Reading the interface of a minibinder against MurG

The target, MurG (undecaprenyldiphospho-muramoylpentapeptide beta-N-acetylglucosaminyltransferase) from Gammaproteobacteria: MGGSLGAEPLNKLLPEALARLPQDIQPEVFHQSGKNHDAVTAERYRNVGVEAQVAPFIQNMAQAYSWADLVVCRAGALTISELAAAGLPSLLIPLPHAIDDHQSRNADYLAREGAAFVMPQATTGAAEMAARLKEVLMQPEQLNSMARTARSLAKPDATNTVVNVCVEVAHG

The starting binder, 81 residues long: SEEEEVKKIVRKRFDRIWEERQKRIEERKKEKKFRLFVDVPAFGDGPDDKEDRKEYAKNLLEQNPELAKIVRKAVKKEKKR

Folding the sequences together gives this model.
């Protein structure tokens, strides 16, 4: 299996969840699958009859954040900082087995104020994800409120995380 | 300082994103189809997210030459220590 530790569960879950939505509320879907996971993920969408654009990696994340109404993702520290700064509502699936459960704590930063929903991986199957997606997509004023709340939670230190990542890579 | 320059660049980037998103929120009132981004890479916390982190940083620096210059300068200073 090469690839990201957290990639396969979400790449499998989302096509199945979206397939359970009524056709009239199907969203436009853009799916960043992770390196080397795009062909399998695109096949999963095709097998269930859900239209999606699948890419292994996005070069322009600013464009993706500006485009989206809602993000489904893991709850890494950099990701949480970016979601807040972008004012982007989210459904967060913390990476299981993270040391000290810090992805759950990261997710709580947004969720406790209502900017995101936390969807635990152990209890979130296709039906549970579909139900949450349906609920959120049918309530656009809630999405707007989540966006404003996320933006209000933006931290000045988000830039330090970006700098640290870039410096780490430059040394490597 | 290099840190303050990076903070300014990153803040301006997200201010622009927020402006675009506010326009999208208004545009969506006329259209009902929602846009969903499924962002699977576990950047930042996973034991095997090293390749995802490298690609993220590479793309970010390629798209932001000003940021790339600042990062190279900072690395150069660390090597002198």
């Amino acid at each position: 299996m090469g690839g990201s530790l957290g990639a396969e569960p979400l790449n499998k879950l989302l096509p199945e969840a979206l397939a359970r939505l009524p056709q009239d509320i199907q969203p436009e879907v853009f799916h960043q699958s992770g390196k080397n996971h795009d062909a399998v993920t695109a096949e999963r969408y095709r097998n269930v009859g859900v239209e999606a654009q699948v890419a292994p990696f996005i070069q322009n994340m600013a464009q993706a954040y500006s485009w989206a109404d809602l993000v489904v993702c893991r709850a890494g520290a950099l990701t949480i900082s970016e979601l807040a700064a972008a004012g982007l509502p989210s459904l967060l699936i913390p990476l299981p087995h993270a040391i000290d459960d810090h992805q759950s704590r990261n997710a709580d930063y947004l969720a406790r104020e209502g900017a995101a929903f936390v969807m635990p991986q152990a209890t979130t199957g296709a039906a549970e994800m579909a139900a949450r997606l349906k609920e959120v997509l049918m309530q656009p004023e809630q999405l707007n409120s989540m966006a404003r709340t996320a933006r209000s939670l933006a931290k000045p230190d988000a830039t330090n995380t970006v700098v640290n990542v870039c410096v780490e890579v430059a040394h490597g | 300082s290099e840190e303050e320059e990076v903070k300014k660049i990153v803040r301006k980037r997200f201010d622009r994103i927020w402006e675009e998103r506010q326009k999208r929120i208004e545009e969506r009132k006329k259209e009902k189809k929602f846009r969903l981004f499924v962002d699977v890479p576990a950047f930042g916390d996973g034991p095997d997210d090293k390749e995802d982190r490298k690609e993220y940083a590479k793309n970010l620096l390629e798209q932001n030459p000003e940021l790339a210059k600042i990062v190279r300068k900072a690395v150069k200073k660390e090597k002198k220590r």

The site includes two target strands, around F30 and V71, and the surrounding helices. The binder lays its own strand between those two and sets three helices alongside. All structures and outcomes here are computed predictions, not experimental measurements. Every change is to the binder, and each step is compared with the running best.

What do K7V, R24K and F37I do to the starting design? Predicted binding is essentially unchanged, and the start remains the running best. In the binder's strand, I37 gives up target F30, I58 and Y65 but reaches W67 and A68, and the backbone pairing survives. K24 trades a salt bridge to target D69 for backbone hydrogen bonds, while V7 only grazes the target.

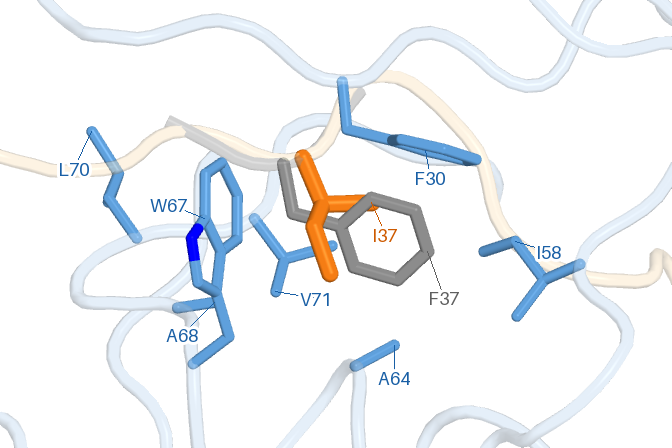
F37I near target F30, I58, W67 and V71, with the old side chain gray, the new one orange and target residues blue. In every panel, a dashed line is a polar contact in that particular model; a bond that most other predictions lack is treated as absent in the text.

How do K33R, F34G, D48E and D52Y fare? The modelled interface improves, and all four are carried forward. In the binder's loop, G34 sheds side-chain contacts with target L137 and P140, which binder R28 now reaches. On the second helix, Y52 hydrogen-bonds to target Q32 and rests against F57. R33 and E48 make only glancing contact. No single change can be credited.

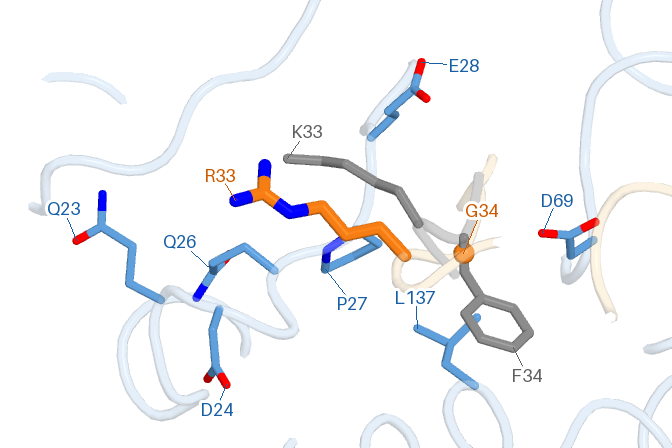
F34G and K33R near target Q26, E28, D69 and L137.

What follows from E3Y, I25L, F37L and F43Y? The set is predicted to be harmless, but is not kept. Binder L37 still meets target Y65 and V71, suggesting that this hydrophobic spot does not need a ring. Y3 reaches target V163, L25 adds A147 and Y43 hydrogen-bonds to Q32, with no net benefit.

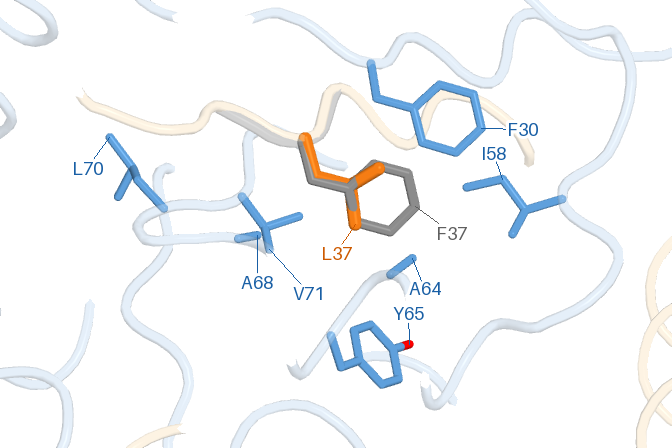
F37L near target F30, I58, Y65 and V71.

What about V10W, F14V and R33T? Predicted binding is about the same, so the running best stands. On the first helix, V14 loses target E82 and A86, while W10 extends to E82 and V162. The larger side chain may compensate for its smaller neighbour. T33 settles against target I25 and Q26.

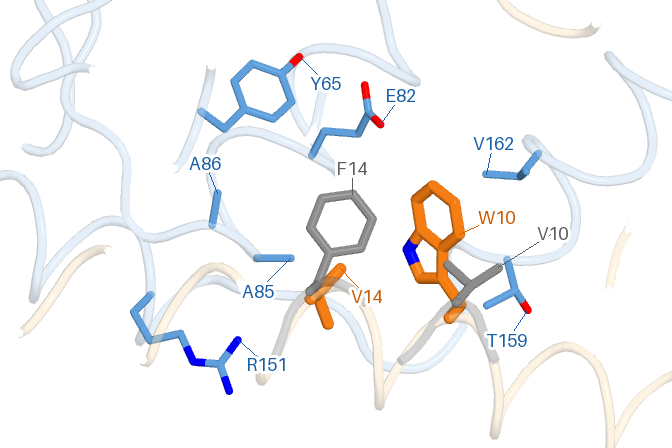
F14V and V10W near target E82, A85, A86 and V162.

Where do F14A, A57R and E78N lead? The modelled interaction holds level, and none is adopted. Binder A14 scarcely reaches the target, while R57 on the second helix adds a salt bridge to target E168. N78 moves from target H171 to A170. Losses and gains may cancel.

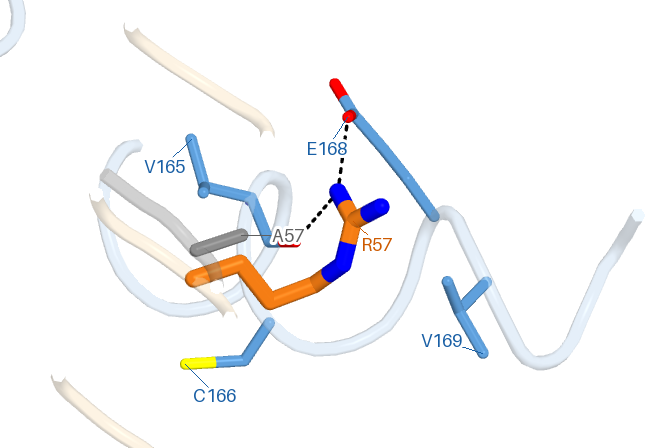
A57R near target V165, C166, E168 and V169.

What happens with R11S, I17Y and P41L? The modelled interface deteriorates, and the set is dropped. Y17 adds a hydrogen bond to target E82, but nearby binder R21 loses side-chain contact with target Y65 and S66, so the ring may crowd the first helix. L41 swaps target S33 for F57 and removes a proline that may stiffen the loop. Position 11 had little contact to lose.

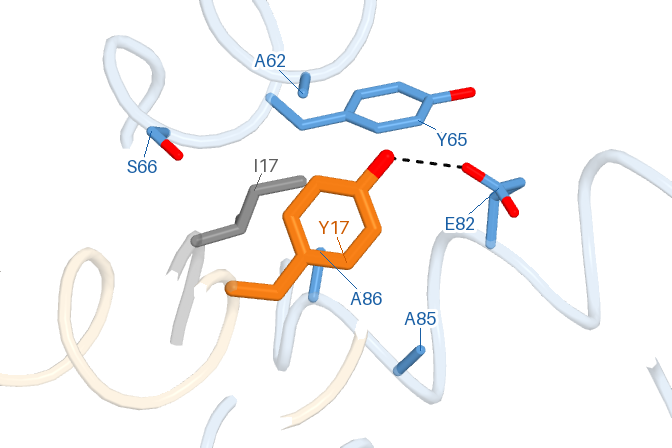
I17Y near target A62, Y65, E82 and A86.

How does the binder respond to F14H, L36I and F37L? Predicted binding is effectively unchanged, and the running best stays. H14 hydrogen-bonds to target E82, I36 exchanges target L18 and L133 for L137, and L37 holds Y65 and V71. Both strand positions remain hydrophobic and paired, which probably explains the tolerance.

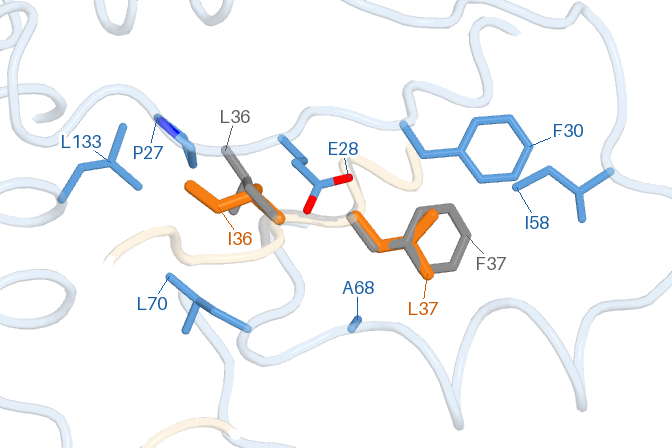
F37L and L36I near target P27, F30, L70 and L133.

What comes of K7A, R28G and V40A? They are predicted to be harmful and are discarded. Glycine erases binder R28's salt bridge to target D69 and its hold on L137 and P140. Just past the strand, A40 no longer reaches target N11, H31 or S33. Either loss could outweigh the contact that binder A7 makes with target T159.

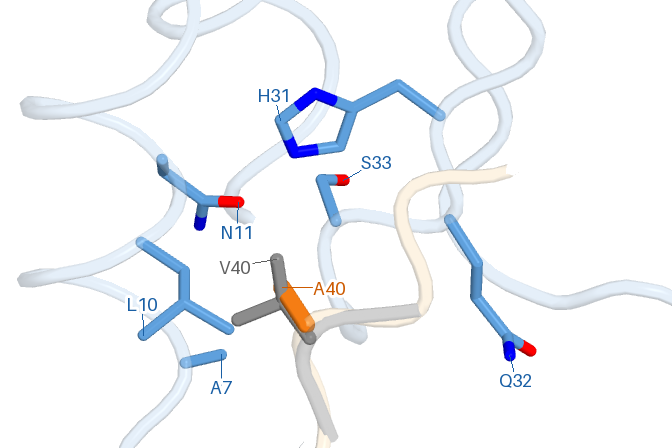
V40A near target A7, L10, N11, H31 and S33.

And L36Y, E51D and E55D? The modelled interface is about as good as before, and nothing is kept. Y36 retains the leucine's partners, adds target V136 and L137, and hydrogen-bonds to the L133 backbone. That may offset the shorter D51 losing its salt bridge to target K35. D55 stays against target F57.

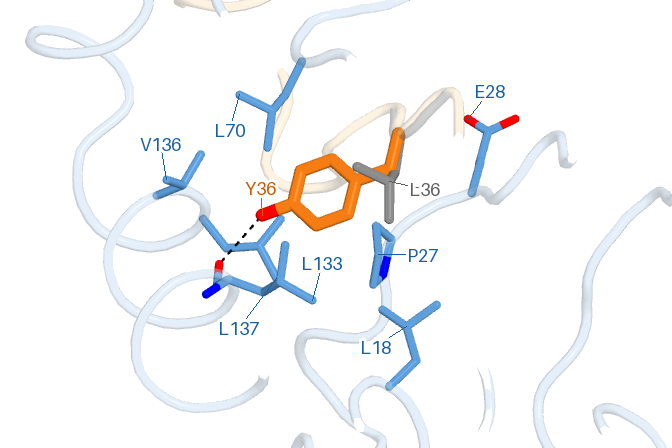
L36Y near target L18, L70, L133 and L137.

What is the effect of V6A, D39N and K79R? The modelled interaction gets stronger, making this the running best. Binder A6 still touches target V163, N39 keeps its hydrogen bonds to Q32 and V72, and R79 only brushes A170 and H171. Binder K7 gains a hydrogen bond to target N160. Removing a possibly buried charge at 39 could help, but the contacts do not settle the cause.

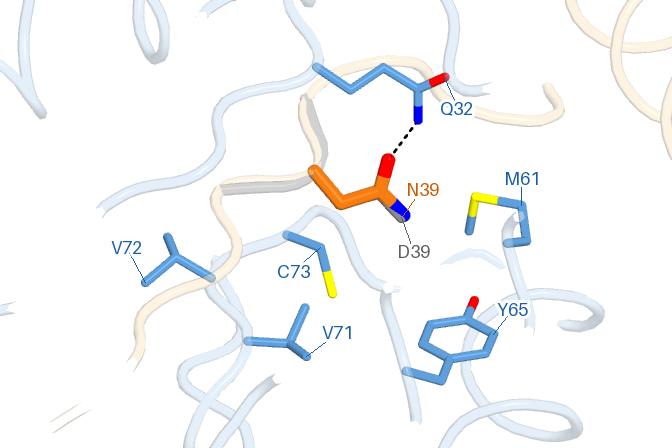
D39N near target Q32, M61, Y65 and V72.

What do E3N, R35F, P41L and R53V bring? Predicted binding is reduced, so they are set aside. At the start of the strand, F35 still lies against target W67 but cannot form arginine's salt bridge to E28, a plausible cost. L41 again replaces the loop proline. V53 retains target V165, and position 3 was only marginally involved.

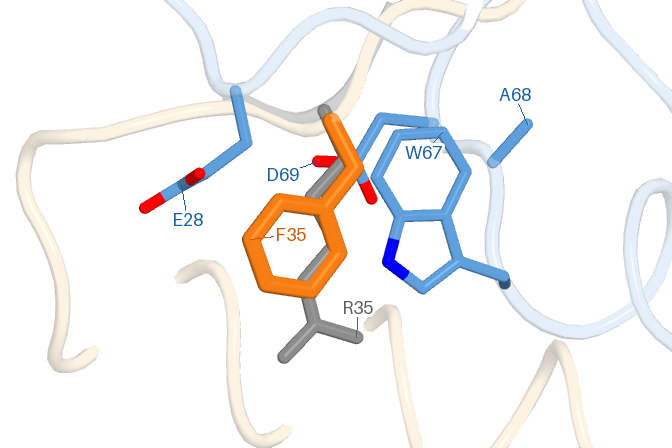
R35F near target E28, W67, A68 and D69.

How do I25V, N59W and V75Y turn out? The modelled interface deteriorates sharply, and the running best stands. On the second helix, W59 spreads over target Q59, N60 and M61 but loses asparagine's hydrogen bond to the I58 backbone. V25 and Y75 keep their partners. The salt bridge from binder R35 to target E28 also disappears. Added bulk may be disruptive, though the contacts hardly explain so large a fall.

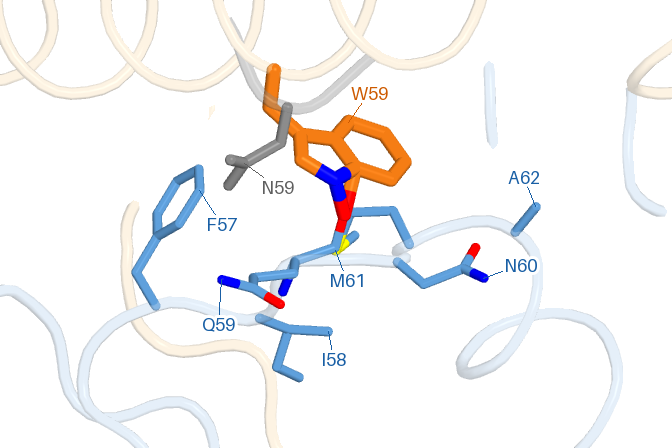
N59W near target I58, Q59, N60 and M61.

What results from I25Y, R28P, L36R and V71T? The modelled interaction gets far weaker and the binder shifts position, so none is kept. R36 abandons the hydrophobic pocket of target L18, L70 and L133, which probably rejects a charge, and its strand pairing is lost. P28 loses the arginine's contacts and may distort the helix. Y25 and T71 retain their target neighbours.

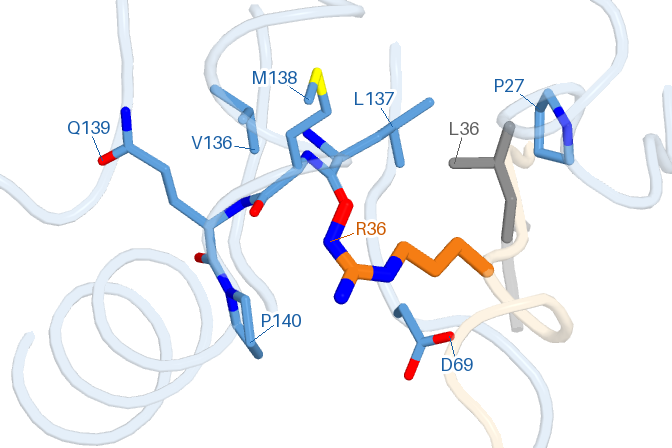
L36R, with the old binder laid onto the new pose, near target P27, D69, L137 and P140.

What about R35Y, E48I and E78V? The combination is predicted to be harmful and is dropped. Like phenylalanine, Y35 preserves backbone pairing but forfeits the salt bridge to target E28, again suggesting that charge matters here. On the third helix, V78 loses the hydrogen bond to target H171. Position 48 stays peripheral.

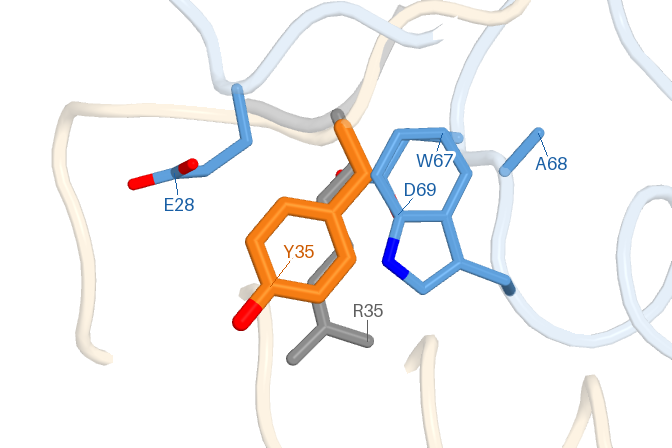
R35Y near target E28, W67, A68 and D69.

How do F14L, Q22G, R24Y and V38I fare? Predicted binding is reduced, and the running best stays. Y24 loses the salt bridge to target D69, L14 holds only target A85, and G22 may loosen the helix. I38 keeps valine's partners, target L14 and H31. Earlier steps tolerated lost contacts at 14 and 24, so the cause is uncertain.

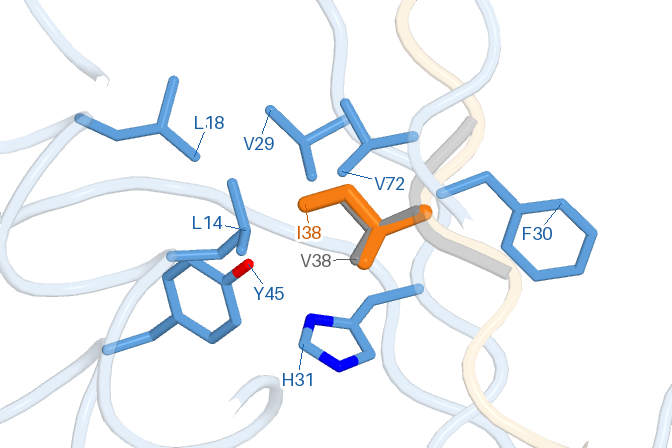
V38I near target L14, F30 and H31.

What follows from I17F, E48R and R53Q? The modelled interaction gets weaker, and the changes are discarded. F17 meets the same target A62, Y65 and A86, but binder R21 loses target S66 and its hydrogen bond to G87. As with tyrosine, a ring here may displace its neighbours. R48 makes little contact, and Q53 keeps target V165.

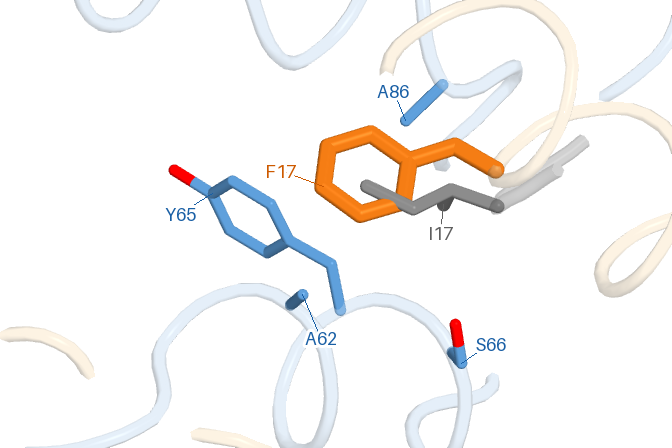
I17F near target A62, Y65, S66 and A86.

What happens with R24K, L36W, E48D and E51D? The modelled interface deteriorates, and the running best is retained. W36 occupies the pocket and adds target L137, while binder R28 loses its contacts with L137 and P140. Tryptophan may be too bulky where tyrosine fitted. K24 and D51 also give up salt bridges to target D69 and K35, and D48 loses touch with the target.

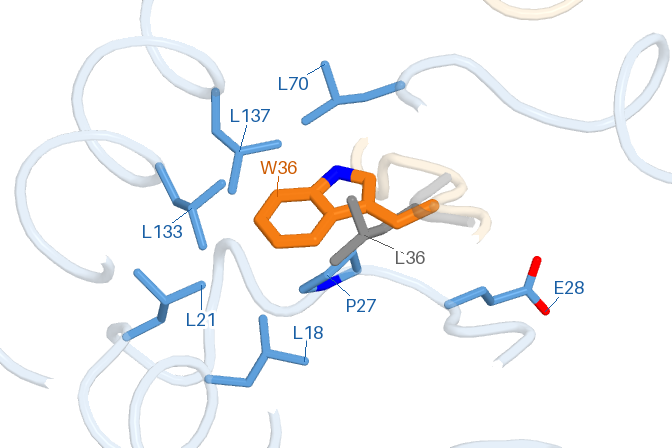
L36W near target L18, L70, L133 and L137.

The best design overall carries V6A, K33R, F34G, D39N, D48E, D52Y and K79R. Its predicted binding is much improved over the start, and its interface is modelled with confidence.

Its sequence: SEEEEAKKIVRKRFDRIWEERQKRIEERKKEKRGRLFVNVPAFGDGPEDKEYRKEYAKNLLEQNPELAKIVRKAVKKERKR

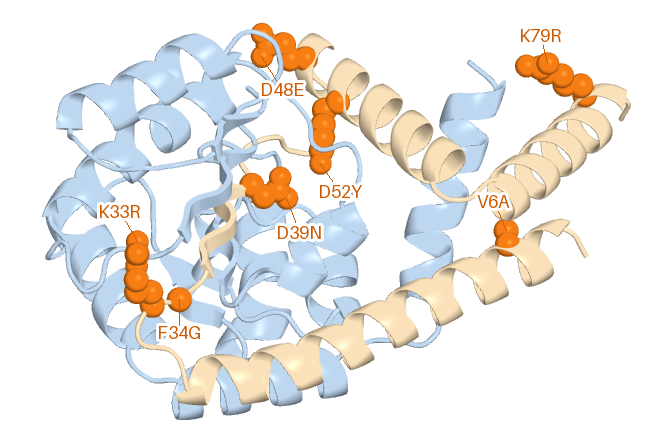
The final complex, with the target pale blue, the binder pale orange and side chains that differ from the start as orange spheres.

The predictions favor a binder whose residues 34 to 40 pair by backbone with both target strands. They favor arginine at 35 for target E28, a hydrophobic side chain such as leucine at 36, a hydrophobic one at 37, and valine at 38 and 40. Glycine at 34, asparagine at 39 and tyrosine at 52 belong to the improved sets, without individual proof. On the first helix, the model favors keeping I17 against target Y65 and R28 against D69, while position 14 looks more forgiving. Binder W18, R21 and Y56 also contact the target broadly but were never varied.

The changes to avoid, all seen only alongside others, are arginine or tryptophan at 36, aromatic rings at 17 and 35, glycine or proline at 28, leucine at 41, and tryptophan at 59 combined with tyrosine at 75. Extra contacts alone do not ensure better predicted binding, especially when they come at the expense of existing ones.